# Nanobody variants against a mycobacterial DUF732 protein

The starting design is a 125-residue nanobody that sets its CDR2 and CDR3 loops against a largely helical surface of the target, a DUF732 domain-containing protein from Mycobacterium. All structures and binding outcomes here are computed, not measured.

Target: MMMKIPAAAVLAAAMLSLGLPAPARASCSSLSDSSCTHAELTYLQILQQHGFDVSGKNAGNDIDVGKSTCADSASGGDITPAARNLWQSNNGKITMSQAVIIAQAARVWLCKGG

Starting binder: DVQLVESGGGLVQPGGSLRLSCAASGRTFGRKVMGWFRQAPGKAREFVVAIGYEGYTEDAVSLEGRFTISRDNAKNTVYLQINSLRPEDTAVYYCASRGRPIGLTYEDEDLYDYWGQGTLVTVSS

Co-folded model of the target and the binder:
């Protein structure tokens, strides 16, 4: 049986090259969600290994939070600005060290198409 | 200073639609989770819908998808599209913002730090 490239992945690549926005896809909402990319799952697994709740609706929020740090980490240098921005906006729910973990994992797995 | 200013409320007929806006001021809120809550007369305030900075949304299951949130991050503005309006949707609608807490859902109103003054939506019977 020949392996086939999923149509959604092909369409997204073509739309990006034409300057059009990527087509909407279902949000990754849990570790068992088939719509999650490998990068999203790897990000969530790193967070889980560090004790963050990635279950259920928390997975979608956790990915959104990670992606939201990308504007401050895109240069690839010191992660501290991205981590500080996240830490300051997290209602005291995480430490600065935890914010570094999130921002670093996001930079590697969520911030670039690679 | 952070301020949230709702607009777009008014009198509408049943079955109609309405779009509410919430403009956020203050530079430190550009990446916040933004939410809509509502309070009908004599009732507790209830969660309607919220959106993360990158577009992830959560909505109250009981509202059957009639409420759609969107955001324009360049303008720090969120919108609430309300379709198929019913008399029970009559309420004051509040825009609220919160930080980006990892591992939490958007529904917990106690985590929202800043609240607008509200905009009244009246659905005539």
């Amino acid at each position: 049986m020949m392996m086939k490239i999923p149509a959604a992945a092909v369409l997204a690549a073509a739309m990006l090259s034409l300057g059009l926005p990527a087509p909407a896809r279902a949000s990754c909402s849990s570790l068992s969600d088939s719509s999650c990319t490998h990068a999203e799952l790897t990000y969530l697994q790193i967070l889980q290994q560090h004790g963050f709740d990635v279950s259920g609706k928390n997975a979608g929020n956790d990915i959104d939070v990670g992606k939201s740090t990308c504007a401050d980490s895109a240069s690839g240098g010191d992660i501290t600005p991205a981590a500080r921005n996240l830490w300051q906006s997290n209602n005291g729910k995480i430490t600065m060290s935890q914010a570094v973990i999130i921002a670093q994992a996001a930079r590697v797995w969520l911030c670039k198409g690679g | 200073d952070v301020q949230l200013v709702e607009s777009g409320g008014g009198l509408v007929q049943p079955g109609g639609s309405l779009r509410l806006s919430c403009a956020a001021s203050g530079r430190t809120f550009g990446r916040k989770v933004m939410g809509w809550f509502r309070q009908a007369p004599g009732k507790a305030r209830e969660f309607v819908v919220a959106i993360g900075y990158e577009g992830y949304t959560e909505d109250a299951v009981s509202l059957e998808g009639r409420f759609t949130i969107s955001r324009d991050n360049a303008k720090n503005t969120v919108y609430l599209q309300i379709n198929s309006l019913r008399p029970e949707d009559t309420a004051v609608y509040y825009c609220a913002s919160r930080g980006r807490p990892i591992g939490l859902t958007y529904e917990d109103e106690d985590l929202y730090d800043y609240w607008g003054q509200g905009t009244l939506v009246t659905v005539s019977s």

Numbering runs sequentially along each chain and follows no antibody scheme. In CDR2, the backbone of binder residues 53 to 56 hydrogen-bonds to target Asp64. In CDR3, binder Arg100 hydrogen-bonds to target Ser68, Asn85 and Ser89, while binder Ile102 nestles among target Leu47, Phe52, Asp62, Val65 and the target's own Ile102. From CDR1, binder Arg31 forms a salt bridge with target Asp72.

Every change is in the binder, and each variant is compared with the parent, the best design so far.

## p.Gly55Ser + p.Tyr56Asp

Would this CDR2 variant outcompete the parent for the target?

Result: No, it is predicted to lose by a wide margin.

No reliable bound structure emerges. In the parent, both residues hydrogen-bond through their backbone to target Asp64. An aspartate might repel that acid, or serine might distort a turn suited to glycine, but the pairing leaves the cause open.

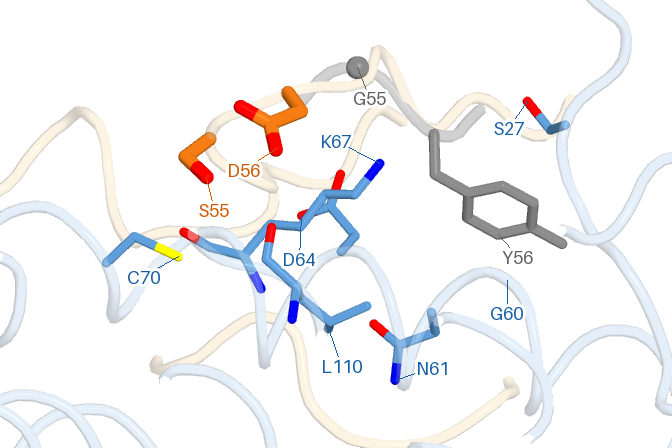
Changes p.Gly55Ser + p.Tyr56Asp, overlaid on the parent's pose near target Asn61 and Asp64, with old side chains gray, new ones orange and target residues blue. The close-ups each come from a single predicted structure, whose polar contacts are dashed; the text counts only contacts that most of the models share.

## p.Ile102Leu + p.Thr105Asn

Does binding survive these CDR3 changes intact?

Result: No, it is predicted to weaken.

Binder Leu102 keeps most of isoleucine's contacts but misses target Leu47. Binder Asn105 loses threonine's backbone hydrogen bond to target Asn58. Either loss could matter.

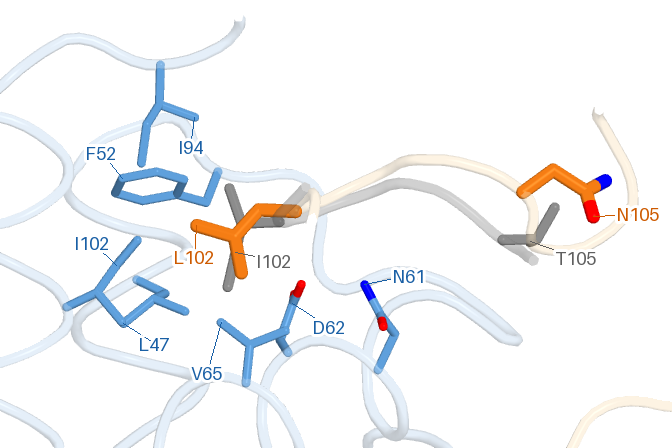
Changes p.Ile102Leu + p.Thr105Asn, with target Leu47, Phe52 and Val65.

## p.Glu54Gly

How does removing this CDR2 side chain rate for binding?

Result: Harmful, the prediction suggests.

The backbone bond to target Asp64 remains, but glutamate's packing against target Asp64, Lys67 and Ser68 disappears. Glycine probably leaves this helical surface uncovered and makes the loop more flexible.

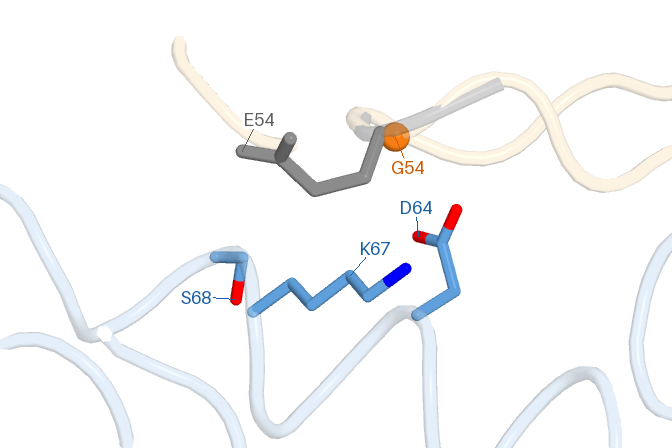
Change p.Glu54Gly, with target Asp64, Lys67 and Ser68.

## p.Glu54Ala

If alanine took that position, would binding suffer?

Result: No, it is expected to hold steady.

Alanine keeps the backbone bond and still touches target Asp64 and Lys67. Elsewhere, binder Thr105 and Glu107 lose their links to target Asn58 and Lys57, at no evident cost. Set beside glycine, this suggests that position 54 needs some side chain but no charge. The parent keeps glutamate.

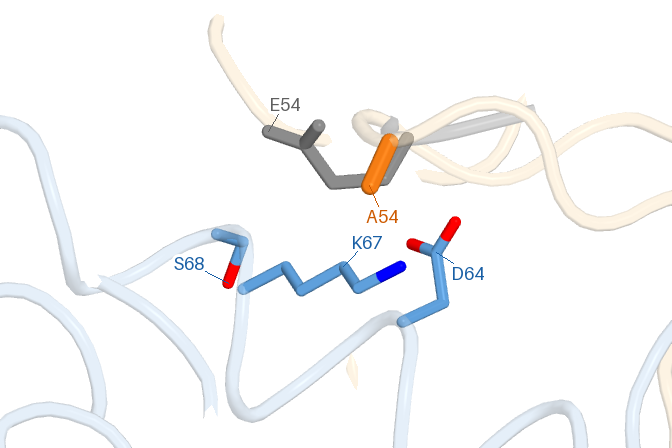
Change p.Glu54Ala, with target Asp64, Lys67 and Ser68.

## p.Thr105Val

Is valine at this CDR3 position a good or bad idea for binding?

Result: A bad idea; predicted binding drops.

Valine, similar in shape but without a hydroxyl, rests against target Lys57 and loses the backbone bond to target Asn58. A new backbone bond from binder Ile102 to target Asn90 does not compensate. Threonine's hydroxyl may help shape the loop.

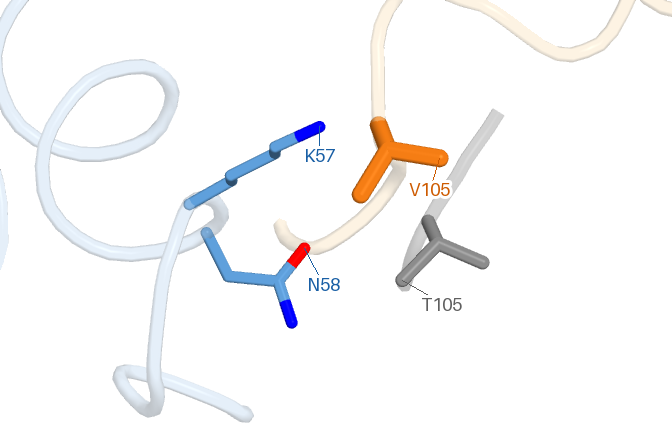
Change p.Thr105Val, with target Lys57 and Asn58.

## p.Ile102Arg

Would arginine at this CDR3 position let the variant outcompete the parent?

Result: No, it is predicted to fall far behind.

The binder has no dependable placement on the target. Isoleucine fills a mostly hydrophobic pocket, where a long, charged side chain is probably hard to bury, even with target Asp62 nearby.

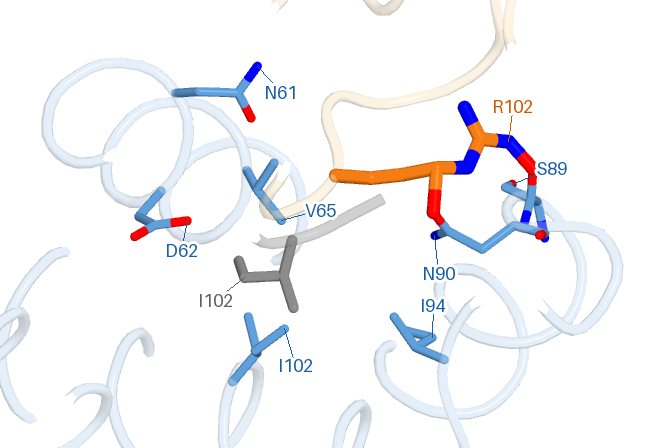
Change p.Ile102Arg, with target Asp62, Val65 and Ile102.

## p.Gly52Thr + p.Thr105Asn

Does binding come through this pair intact?

Result: No, it is predicted to weaken greatly.

The complex cannot be modelled with confidence. In the parent, binder Gly52 in CDR2 only grazes target Asp64, and binder Thr105 bonds to target Asn58. Asn105 does less harm in its earlier pairing, so crowding by Thr52 is a plausible but untested contributor.

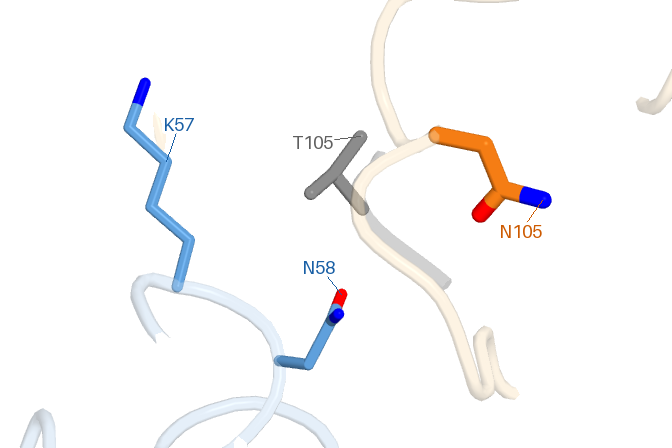
Change p.Thr105Asn, overlaid on the parent's pose beside target Lys57 and Asn58.

## p.Arg31Pro + p.Tyr106Phe

How do these CDR1 and CDR3 changes rate for binding?

Result: Harmful, by prediction.

Proline gives up arginine's salt bridge to target Asp72 and its hydrogen bond to the backbone of target Ser68. Phenylalanine still lies against target Asn61 but lacks tyrosine's hydrogen-bonding hydroxyl. Their separate effects are unknown.

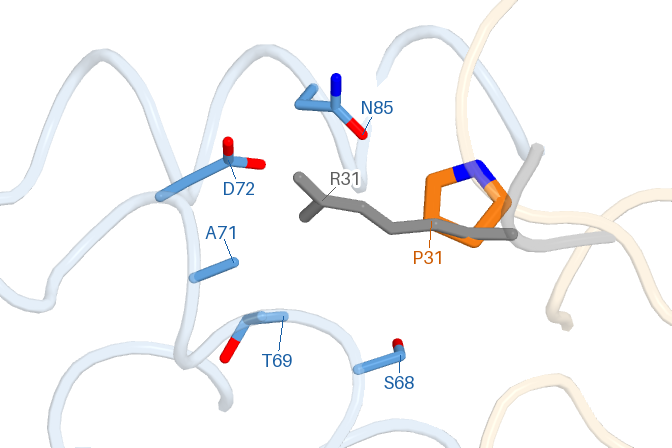
Change p.Arg31Pro, with target Ser68, Asp72 and Asn85.

## p.Tyr106Leu + p.Asp108Asn

If both CDR3 changes were made, would binding suffer?

Result: No, it is predicted to improve.

Binder Leu106 only brushes target Asn61, losing tyrosine's hydrogen bond, and binder position 108 has no lasting contact before or after. Binder Glu107 and Asp113 also lose their links to target Lys57 and Asn91. The contacts do not explain the gain. Both changes carry forward in the new parent.

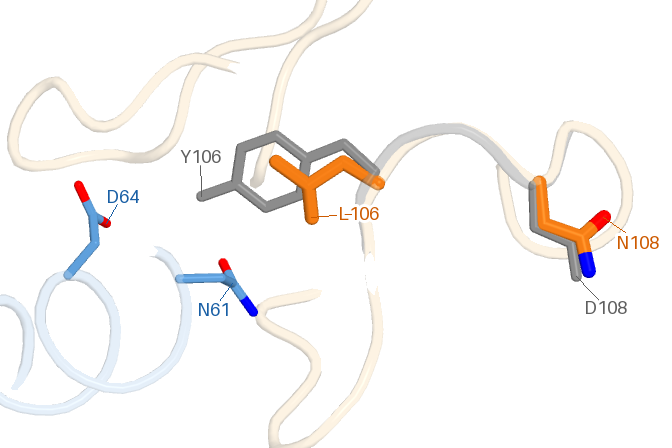
Changes p.Tyr106Leu + p.Asp108Asn, with target Asn61 and Asp64.

## p.Tyr56Thr

Is threonine at this CDR2 position a good or bad idea?

Result: Neither; predicted binding holds steady.

Threonine loses tyrosine's contacts with target Lys57 and Asn61, keeps those with target Gly60 and Asp64, and adds a side-chain hydrogen bond to Asp64. That bond may offset the missing ring. The parent keeps tyrosine.

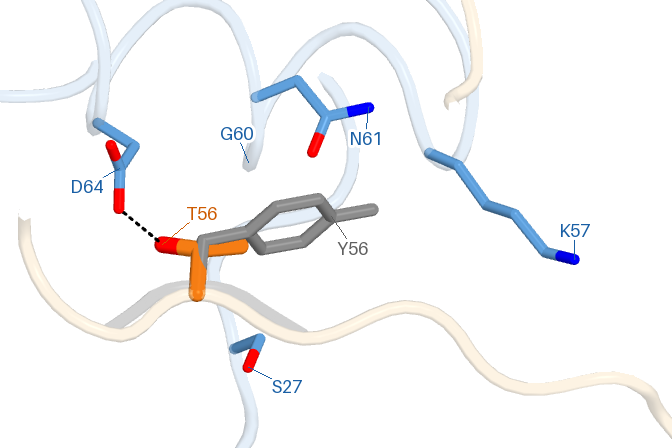
Change p.Tyr56Thr, with target Gly60, Asn61 and Asp64.

## p.Glu58Phe + p.Thr105Leu

Would this variant, altered in CDR2 and CDR3, outcompete the parent?

Result: No, it is expected to lose heavily.

No convincing binding arrangement appears. In the parent, both residues touch target Lys57, and binder Thr105 also bonds to target Asn58. Bulky hydrophobic groups may suit this polar edge poorly, though neither change is isolated.

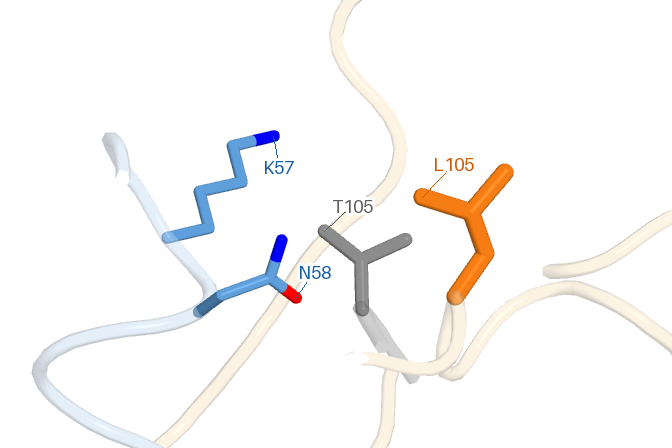
Change p.Thr105Leu, with target Lys57 and Asn58.

## p.Tyr53Arg + p.Gly55Tyr

Does binding survive these CDR2 changes intact?

Result: No, it is predicted to weaken sharply.

The binder's position becomes uncertain. Both original residues make backbone bonds to target Asp64, and binder Tyr53 also leans on target Ser68. A ring in place of glycine could disrupt this turn, but the arginine may contribute too.

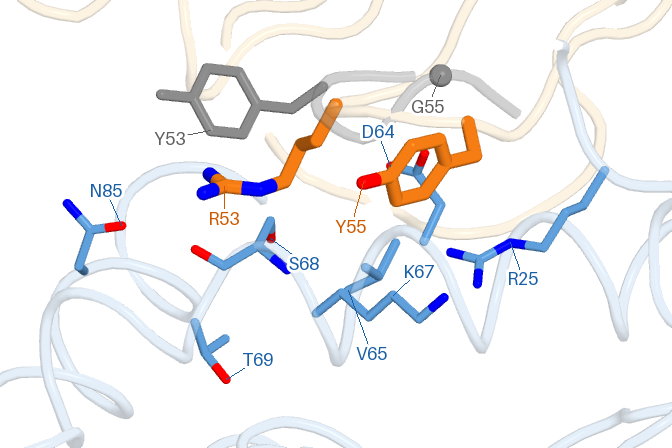
Changes p.Tyr53Arg + p.Gly55Tyr, overlaid on the parent's pose near target Asp64, Lys67 and Ser68.

## p.Pro101Leu + p.Leu104Thr

How does this CDR3 pair rate for binding?

Result: Beneficial, the prediction suggests.

Both positions keep their backbone bonds to target Asn61, and binder Leu101 adds packing against target Asn90 and Lys93. That packing may help, as may a smaller polar residue at 104, but the credit cannot be divided. Both changes carry forward.

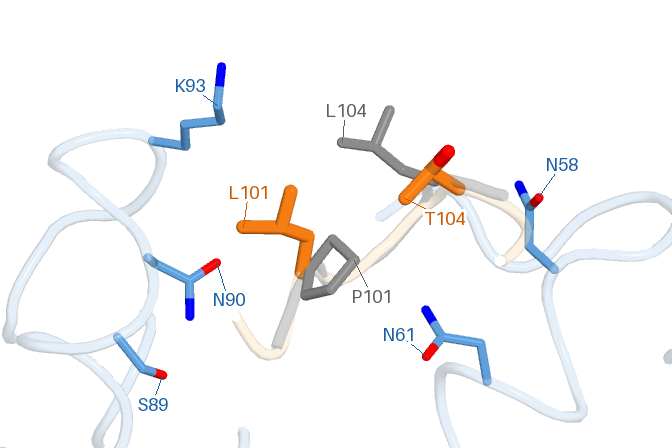
Changes p.Pro101Leu + p.Leu104Thr, with target Asn61, Asn90 and Lys93.

## p.Asp59Asn + p.Ile102Asp

If these CDR2 and CDR3 changes were made, would binding suffer?

Result: Yes, it is expected to suffer.

Binder position 59 makes no stable contact either way. Binder Asp102 leaves the pocket for target Lys93, while binder Leu101 shifts onto target Phe52 and Val65 and loses its bond to target Asn61. The rearrangement suggests that the pocket disfavors charge, as arginine there also implies.

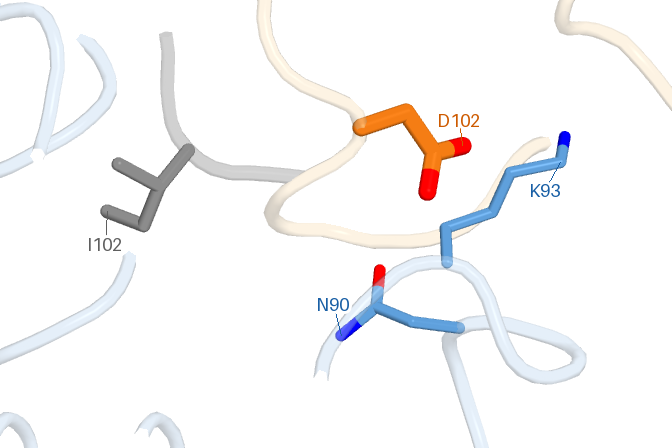
Change p.Ile102Asp, with the old binder overlaid on the new pose near target Asn90 and Lys93.

## p.Val33Ile

Is a slightly larger side chain here in CDR1 a good or bad idea?

Result: Neither; computed binding stays about the same.

Valine has no steady contact, and isoleucine only skims target Asn61, probably too lightly to matter. The parent keeps valine.

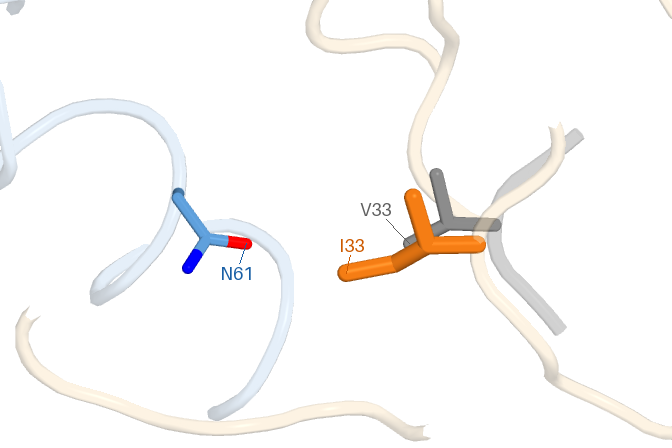
Change p.Val33Ile, with target Asn61.

## p.Lys32Arg

Would this CDR1 variant outcompete the parent?

Result: Yes, it is predicted to bind better.

Lysine makes no persistent contact, whereas arginine hydrogen-bonds to the backbone of target Ser89. Binder Tyr114 also gains a bond to target Asn91, and binder Ile102 regains contact with target Leu47. The charge is unchanged, so arginine's reach and extra hydrogen-bond donors probably explain the gain. This variant becomes the parent.

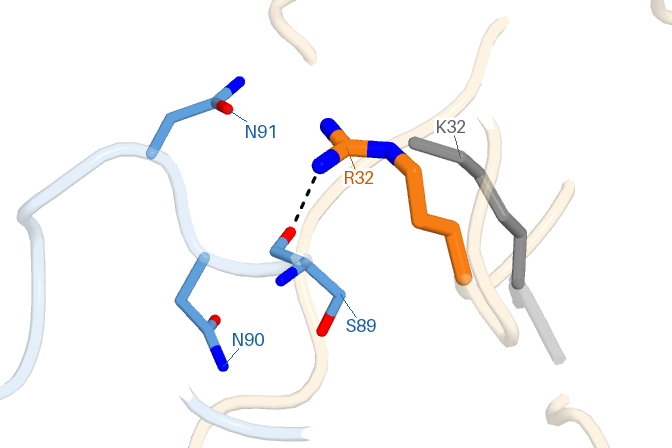
Change p.Lys32Arg, with target Ser89, Asn90 and Asn91.

## p.Tyr56Leu

Does binding survive this CDR2 change intact?

Result: No, it is predicted to weaken.

Leucine keeps tyrosine's packing against target Gly60, Asn61 and Asp64, along with the backbone bond. Elsewhere, binder Arg98 gains a bond to target Asn61 and binder Tyr114 loses its bond to target Asn91. These contacts offer no clear explanation, though leucine lacks the hydroxyl shared by tyrosine and the tolerated threonine.

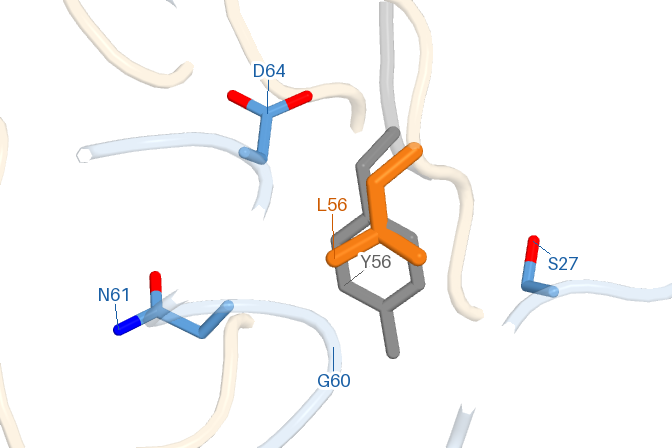
Change p.Tyr56Leu, with target Gly60, Asn61 and Asp64.

## p.Leu101Asp

How does an acid at this CDR3 position rate for binding?

Result: Harmful, by prediction.

Aspartate keeps the backbone bond to target Asn61 and touches target Lys93, but forms no salt bridge and loses leucine's packing against target Asn90. Binder Arg32, Ile102 and Asp113 also lose contacts with target Ser89, Leu47 and Asn91, respectively. Nonpolar bulk seems to serve better here than a charge opposite to the lysine's.

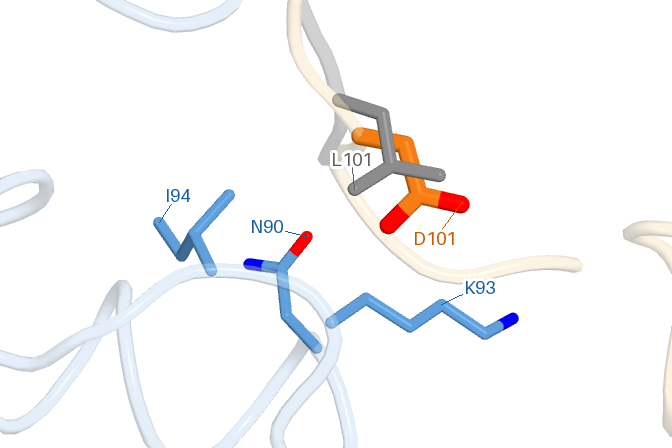
Change p.Leu101Asp, with target Asn90, Lys93 and Ile94.

## The resulting design

The best design overall carries p.Lys32Arg + p.Pro101Leu + p.Leu104Thr + p.Tyr106Leu + p.Asp108Asn. It is predicted to bind far better than the starting design, with a confidently modelled interface.

Final binder: DVQLVESGGGLVQPGGSLRLSCAASGRTFGRRVMGWFRQAPGKAREFVVAIGYEGYTEDAVSLEGRFTISRDNAKNTVYLQINSLRPEDTAVYYCASRGRLIGTTLENEDLYDYWGQGTLVTVSS

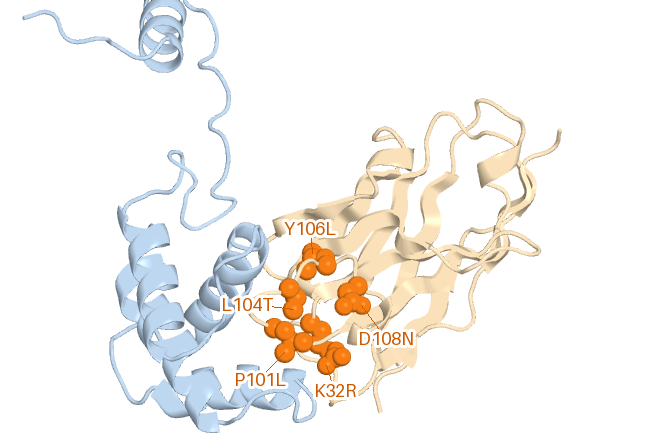
The whole final complex, with the target pale blue, the binder pale orange and side chains that differ from the start as orange spheres.

## What this target wants from a binder

The predictions favor isoleucine at binder position 102, filling the pocket around target Leu47, Phe52 and Val65, with nonpolar leucine at 101 against target Asn90 and Lys93. Binder Arg100 bonds extensively to the target but is never varied. The CDR3 backbone meets target Asn58, Asn61 and Asp62, with threonine preferred at 105. Binder Thr104, Leu106 and Asn108 are supported only as members of pairs.

In CDR2, the predictions favor keeping the backbone arranged around target Asp64, with glutamate or alanine at binder position 54 and tyrosine or threonine at 56. Binder Gly52, Tyr53 and Gly55 are safest left alone, although they change only in pairs. In CDR1, arginine is favored at 32 to reach target Ser89, alongside binder Arg31 and its salt bridge to target Asp72.

The predictions argue against charge at binder position 102, aspartate at 101, glycine at 54, leucine at 56 and purely hydrophobic side chains at 105.